# Tuning a nanobody against an acyl carrier protein

The surface this nanobody covers combines loops rich in aromatic and basic side chains with helices that carry acidic ones. It belongs to an acyl carrier protein from Enterobacterales.

Target: MVDKIEARIFELVAPYNGRSWLTFKKPILTGDSSLNHTMKMDEQEAMDLLDEIFTEFHLEHDALDFSTYFPGSKTQSKPLTINMLIESAKAGRWLY

Starting nanobody: QVQLQESGGGLVQPGGSLTLSCAASGYTFSSYNHGWFRQAPGKENEGVAAILASDGTTTYADSVKGRFTISRDNAKDTVYLRMNSLKPEDTAIYYCASGNGPTPTPKGTTYWGQGTQVTVSS

Structure prediction before any mutation:
């Protein structure tokens, strides 16, 4: 059976997939795509998307340290991939 | 309040030149990406050129490379599009845009001007 959790996460992510300022094209999203590096989401939009996903899959909102992925300063950030969201949703807790 | 105001459009013959300007206000100009998008009748909005806040890198759609140049003046909070060797297929409404996320998105975090018409016709 098609993985319903994976399909639902891609469905929730899809509205935030817009065109790149570099290529003027939408990236083709895979599990390796990241909200912060591939999609380059605005911080407020990323917070909203994460809140939607964490609420729907009953994940603890404070388990994810947002500043690790969106530091707000010139610090490098860890990629927040769609696979991380999928695996955490399957586990019922934030794994990373 | 954020405002973007385009100017410089008009009617021009094929092979001609125009320079578009976009005056910005209401935000820290140098902190945002800026770009030009266009929409021709019956077509989807397409990206034309952009200049990135982070390092000033410029990008261009393949259809305009070598003919169009984007630039910015941080002292005047203005972004420009110099258009040379214009073709009938460049006919469109040209929109200035500013933002740091992809476009469009559900929150509308990209700011848009009202557009300026460019018509390339004999």
């Amino acid at each position: 059976m098609v993985d319903k959790i994976e399909a639902r996460i891609f469905e929730l992510v899809a509205p935030y997939n817009g065109r790149s300022w570099l290529t003027f094209k939408k990236p083709i999203l895979t599990g390796d795509s990241s909200l912060n590096h591939t999609m380059k989401m605005d911080e407020q939009e990323a917070m909203d998307l994460l809140d939607e996903i964490f609420t729907e899959f009953h994940l603890e909102h404070d388990a994810l340290d947002f500043s690790t992925y969106f530091p707000g300063s010139k610090t490098q950030s860890k990629p927040l991939t769609i696979n991380m969201l999928i695996e955490s949703a399957k586990a019922g807790r934030w794994l990373y | 309040q954020v405002q973007l105001q385009e100017s410089g459009g008009g009617l021009v013959q094929p092979g001609g030149s125009l320079t578009l300007s976009c005056a910005a206000s209401g935000y820290t100009f140098s902190s945002y990406n800026h770009g030009w998008f266009r929409q021709a009748p019956g077509k989807e909005n397409e990206g034309v050129a952009a200049i990135l806040a982070s390092d000033g890198t410029t990008t261009y759609a393949d259809s305009v490379k070598g003919r169009f140049t984007i630039s910015r003046d941080n002292a005047k909070d203005t972004v420009y599009l110099r258009m040379n060797s214009l073709k009938p297929e460049d006919t469109a409404i040209y929109y200035c845009a500013s933002g740091n996320g992809p476009t469009p998105t559900p929150k509308g975090t990209t700011y848009w001007g009202q557009g300026t018409q460019v018509t390339v016709s004999s």

Numbering runs sequentially along each chain, not by an antibody scheme. The nanobody's framework, CDR1 and CDR2 meet the target's Arg19 to Phe24 loop, while CDR3 also reaches the target's Pro15, Tyr16, Glu45 and Asp48.

Every structure and outcome here comes from computation, not from an assay. Each swap is made in the nanobody and compared with the working design, the best so far.

## Design 1

Is the CDR1 variant His34Val expected to bind more strongly?

Prediction: No, about as well. Both side chains only graze the target's Trp21, so probably little depends on the exchange. His34 stays.

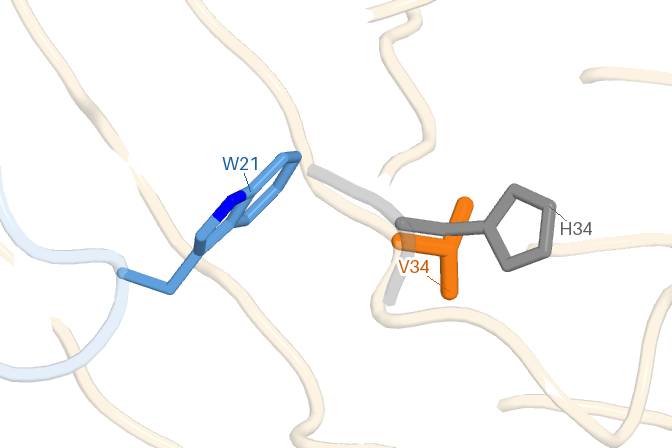
His34Val near the target's Trp21, with the old side chain gray, the new one orange and target residues blue. Throughout, dashed lines are the polar contacts of just the one model drawn; a bond that most other predictions lack is treated as absent in the text.

## Design 2

What binding outcome is expected from Pro104Met with Thr105Ile in CDR3?

Prediction: Likely comparable. Met104 packs on the target's Trp21 and takes over Thr103's backbone hydrogen bonding to Arg19. Ile105 loses threonine's hydrogen bond to the target's Glu45 but adds packing on Tyr16 and Gly18. Gains and losses may cancel, and neither swap is kept.

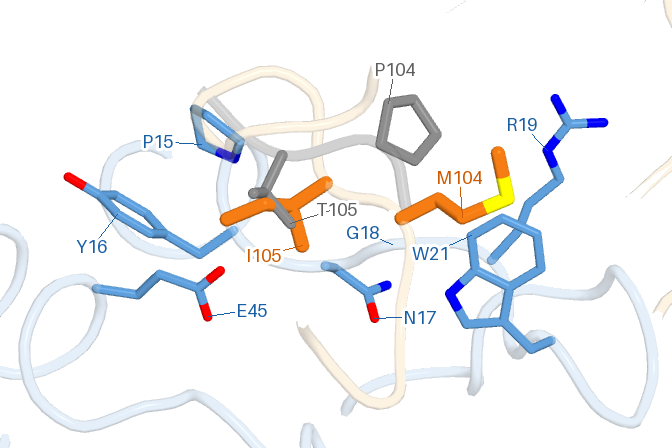
Pro104Met and Thr105Ile with the target's Tyr16, Gly18, Arg19, Trp21 and Glu45.

## Design 3

Is the modelled effect of Leu52Phe in CDR2 on affinity positive, negative or null?

Prediction: Strongly negative. Leucine rests against the target's Leu22, whereas the variant finds no reliable binding position. A rigid ring may be too bulky here.

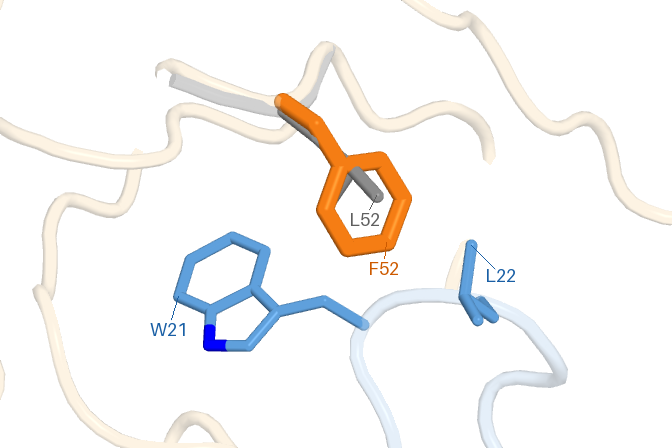
Leu52Phe laid onto the earlier pose, beside the target's Trp21 and Leu22.

## Design 4

Would Lys107Phe in CDR3 be preferred for engaging the target?

Prediction: No, the working design binds better. Lysine forms a salt bridge with the target's Asp48 and a backbone hydrogen bond to Glu45. Phenylalanine loses both and leans on the target's Pro15, apparently a poor trade beside an acidic helix.

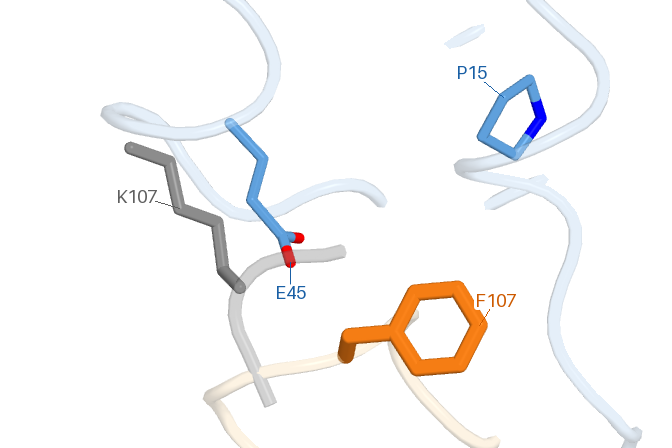
Lys107Phe with the target's Pro15 and Glu45, the old binder laid onto the new pose.

## Design 5

Is the CDR3 variant Pro104His predicted to be a stronger binder?

Prediction: Yes, much stronger. Proline hardly reaches the target's Arg19, while histidine packs against it. Nearby, Thr105 gains the target's Asn17, Lys107 gains Pro15, and Thr109 makes a backbone hydrogen bond to Glu45, though some other contacts with Arg19 disappear. Histidine may let the whole loop settle better. This becomes the working design.

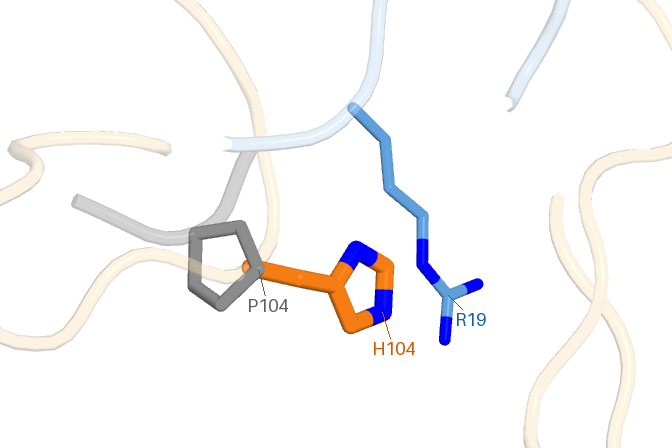
Pro104His beside the target's Arg19.

## Design 6

How is Gly35Lys in CDR1 expected to affect binding?

Prediction: Likely much impaired. Glycine lies just within reach of the target's Trp21, and lysine yields no dependable complex. A long side chain probably takes space the tryptophan needs.

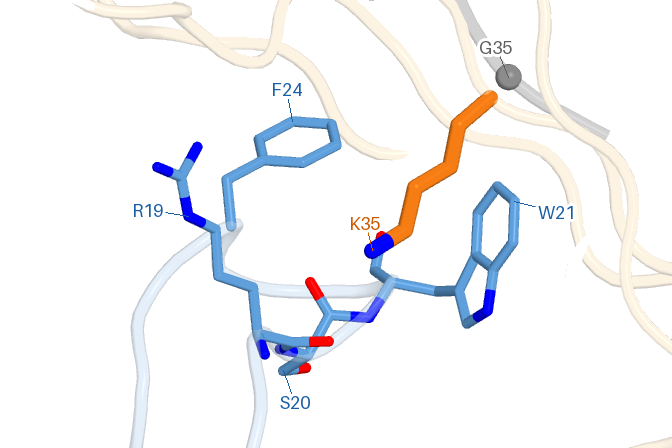
Gly35Lys laid onto the earlier pose, near the target's Arg19, Trp21 and Phe24.

## Design 7

Does Asn33His in CDR1 raise, lower or preserve computed affinity?

Prediction: It lowers it sharply. Both residues pack on the target's Trp21, but Thr103 loses its contact with that ring and its backbone bond to Arg19. The larger histidine may disturb CDR3, despite a new salt bridge from the nanobody's Glu44 to the target's Arg19.

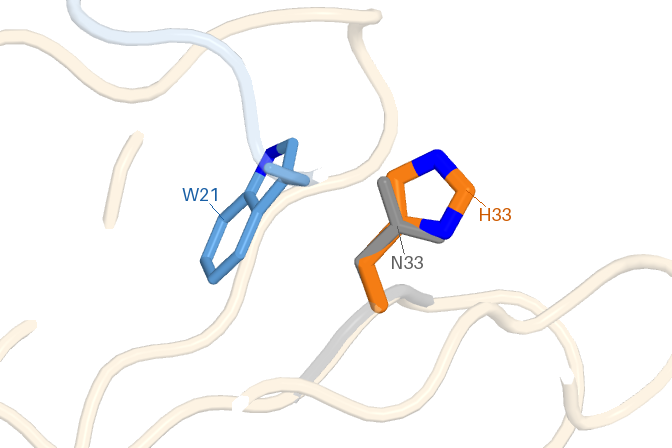
Asn33His with the target's Trp21, the old binder laid onto the new pose.

## Design 8

Would His34Phe with Gly35Ser in CDR1 be favored over the working design?

Prediction: No, the working design binds far better. Position 34 remains peripheral, while Ser35 now presses on the target's Trp21 and the nanobody's Phe37 loses both Trp21 and Phe24. Crowding by serine is plausible, but neither swap is tested alone.

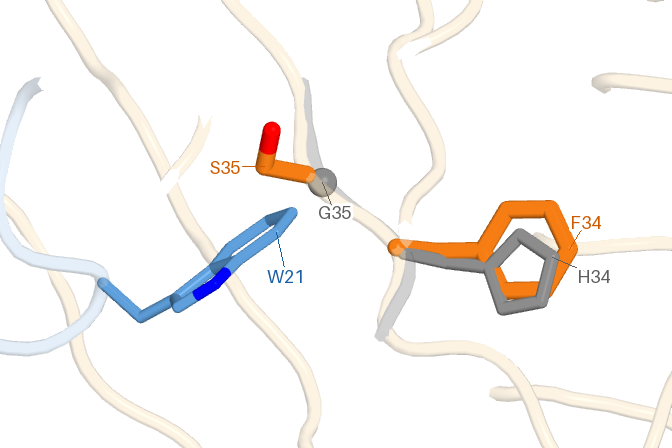
His34Phe and Gly35Ser with the target's Trp21, the old binder laid onto the new pose.

## Design 9

Is Gly35Met in CDR1 expected to bind more tightly?

Prediction: No, far more weakly, with no convincing docked arrangement. Methionine is uncharged yet fares like lysine, suggesting that size is the problem beside the target's Trp21.

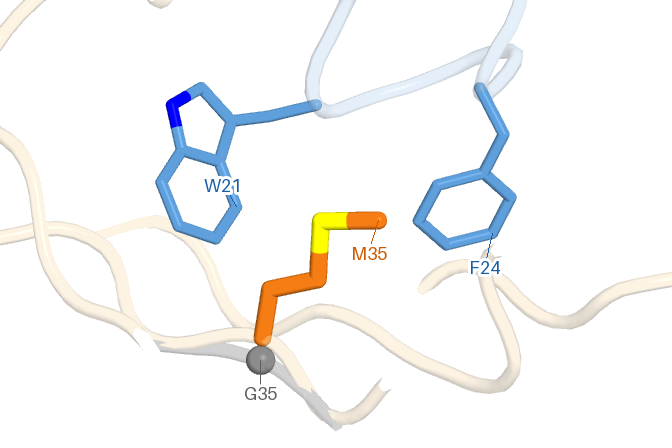
Gly35Met laid onto the earlier pose, near the target's Trp21 and Phe24.

## Design 10

What should we expect of Pro102Leu with Thr105Ser in CDR3?

Prediction: Likely much poorer binding. Leu102 gives up proline's contact with the target's Gly18 for packing on Lys40 and a backbone bond to Trp21. Ser105 keeps the target's Tyr16 but loses Asn17. Losing proline's rigidity or threonine's methyl group could each loosen the loop.

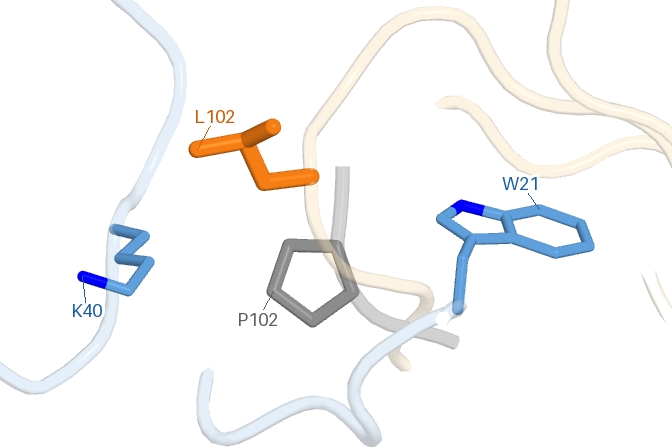
Pro102Leu with the target's Trp21 and Lys40, the old binder laid onto the new pose.

## Design 11

Is the modelled effect of Thr59His in CDR2 with Gly108Lys in CDR3 positive, negative or null?

Prediction: Strongly negative. His59 extends threonine's contact with the target's Leu22 to Thr23 and Phe24, and Lys108 forms a salt bridge with Asp48. However, Thr103 loses its hold on the target's Arg19 and Trp21. The new contacts may cost CDR3 its fit, through either swap.

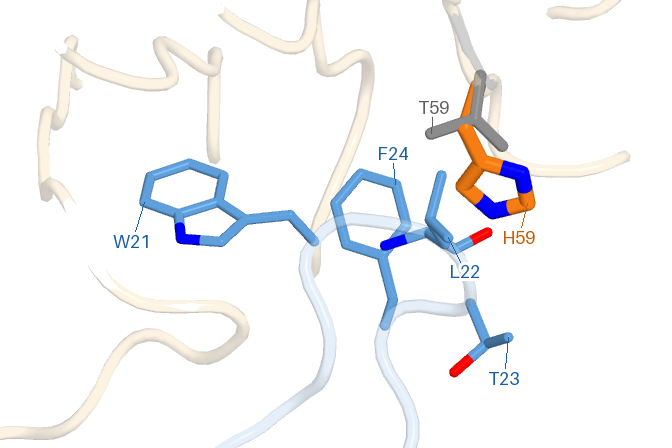
Thr59His with the target's Leu22, Thr23 and Phe24, the old binder laid onto the new pose.

## Design 12

Would Gly101Met in CDR3 be the preferred partner for the target?

Prediction: No, the working design binds much better. Glycine's backbone hydrogen bond to the target's Trp21 vanishes, and methionine merely brushes Asp42. The loop may need a bend that glycine adopts most easily.

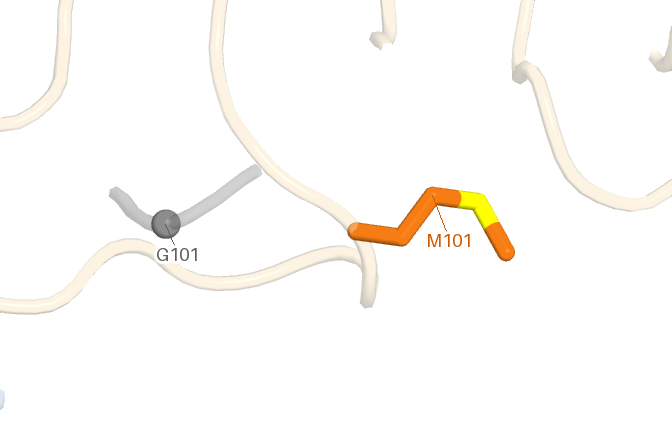
Gly101Met, the old binder laid onto the new pose, with no target residue close enough to draw.

## Design 13

Is Asn33Ser in CDR1 with Gly108Phe in CDR3 predicted to strengthen binding?

Prediction: No, it is far weaker, and no trustworthy complex emerges. Serine shortens a side chain that touched the target's Trp21, while phenylalanine adds bulk near Glu45. Either could be responsible.

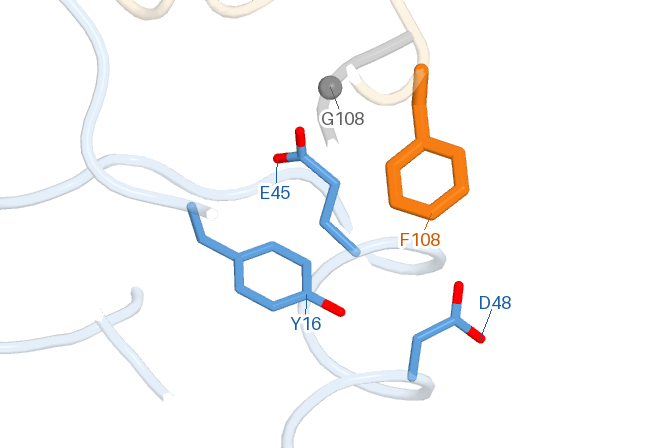
Gly108Phe near the target's Tyr16, Glu45 and Asp48.

## Design 14

What binding outcome is expected from Leu52Gln in CDR2 with Thr109Lys in CDR3?

Prediction: Likely improved. Gln52 still packs on the target's Leu22, and Lys109 keeps the backbone hydrogen bond to Glu45, so the contacts do not explain the gain. Positive charge may suit the acidic helix, but neither swap is isolated. Both join His104 in the working design.

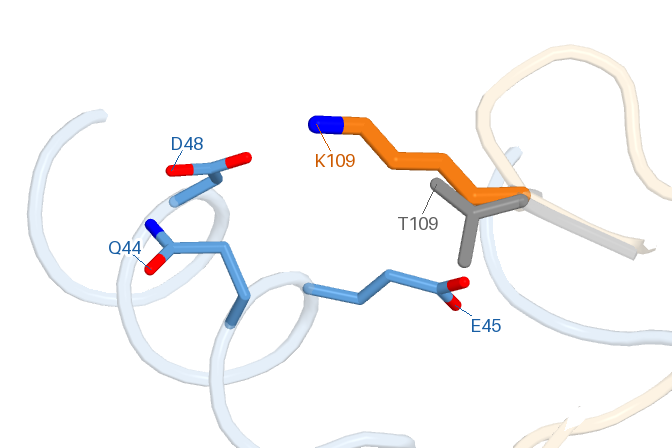
Thr109Lys near the target's Gln44, Glu45 and Asp48.

## Design 15

Does Gly99Asn in CDR3 raise, lower or preserve computed affinity?

Prediction: It lowers it greatly, leaving the nanobody without a reliable placement. Gly99 only skims the target's Trp21, so a side chain may crowd that ring or strain the loop.

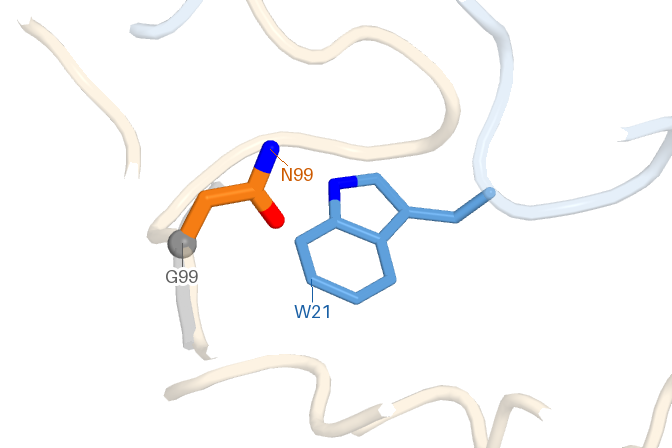
Gly99Asn laid onto the earlier pose, beside the target's Trp21.

## Design 16

Would His104Ile with Lys109Thr in CDR3 be favored over the working design?

Prediction: No, the working design binds far better. Ile104 keeps packing on the target's Arg19, bonds to its backbone and reaches Trp21, as Thr103 loses its hold on both. Thr109 touches the target's Asp42 and hydrogen bonds to Glu45, but carries no charge. The loop's rearrangement and the missing charge could both contribute.

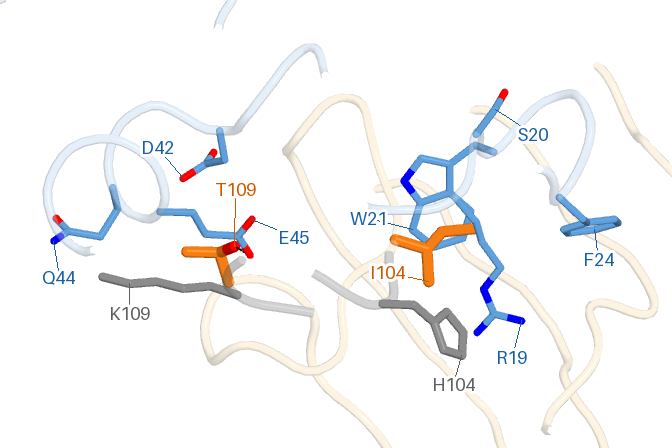
His104Ile and Lys109Thr with the target's Arg19, Trp21, Asp42 and Glu45, the old binder laid onto the new pose.

## Design 17

Is the CDR1 variant Gly35His expected to bind more strongly?

Prediction: No, much more weakly, and no credible complex forms. Like lysine and methionine, histidine probably cannot fit beside the target's Trp21.

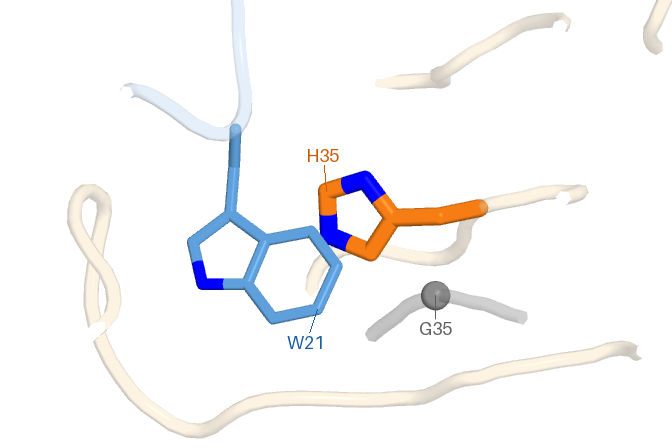
Gly35His beside the target's Trp21.

## Design 18

How is Thr103Asn in CDR3 expected to affect binding?

Prediction: Likely severely impaired, with no well-defined binding position. Threonine pairs its backbone with the target's Arg19 and packs on Trp21. Asparagine lacks the branched, partly nonpolar shape that may support both.

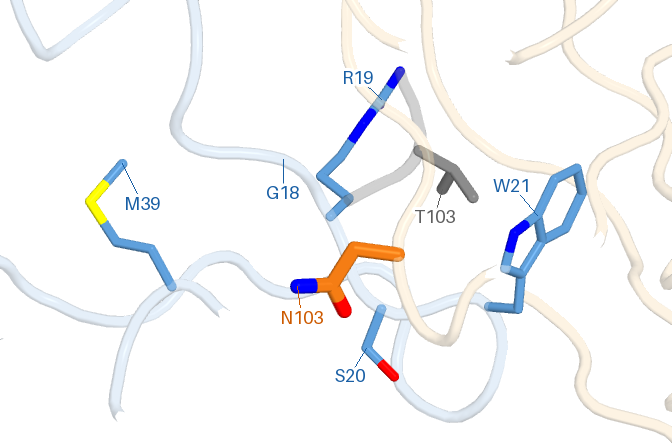
Thr103Asn near the target's Gly18, Arg19, Trp21 and Met39.

## Design 19

Is the modelled effect of Gly101Asp in CDR3 positive, negative or null?

Prediction: Strongly negative. Aspartate keeps the backbone bond to the target's Trp21 and adds a salt bridge with Lys40. Yet the nanobody shifts, pulling its Phe37 off the target's Trp21 and its Gln52 off Leu22. As with methionine, a side chain here seems to disturb the fit.

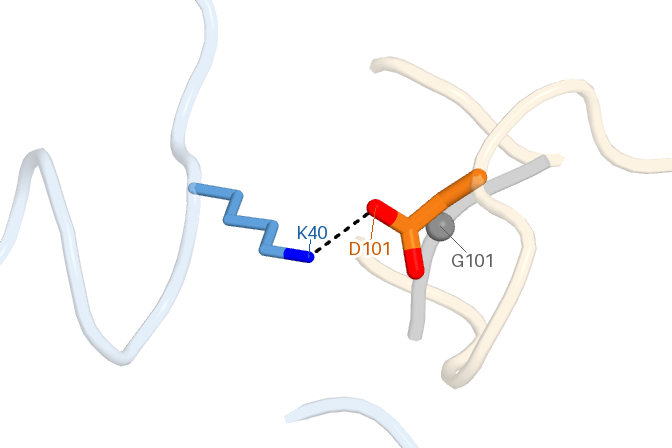
Gly101Asp with the target's Lys40, the old binder laid onto the new pose.

## What this target wants

The best overall is design 14, carrying Leu52Gln, Pro104His and Thr109Lys. It is predicted to bind far better than the starting nanobody, with a confidently modelled interface.

Final nanobody: QVQLQESGGGLVQPGGSLTLSCAASGYTFSSYNHGWFRQAPGKENEGVAAIQASDGTTTYADSVKGRFTISRDNAKDTVYLRMNSLKPEDTAIYYCASGNGPTHTPKGKTYWGQGTQVTVSS

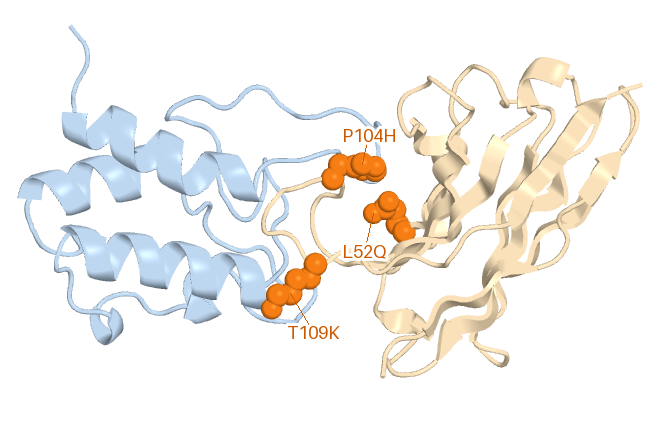
The final complex, with the target pale blue, the nanobody pale orange and the changed side chains as orange spheres.

The predictions favor a close fit around the target's Trp21: small polar Asn33, aromatic Phe37 and branched Thr103 against the ring, Gly101 bonding to it through the backbone, and glycines at 35 and 99 leaving room. Along the target's Pro15 to Arg19 stretch, they favor His104, with Pro102, Thr105 and Pro106 retained.

Near the target's acidic helix, they favor Lys107, which finally pairs with the target's Glu52. Lys109 is favored as tested, together with Gln52, which joins Thr59 against the target's Leu22.

The predictions argue against side chains at nanobody positions 35, 99 and 101, against the rings tried at 33, 52 and 107, and against adding a salt bridge at the expense of the fit around the target's Trp21.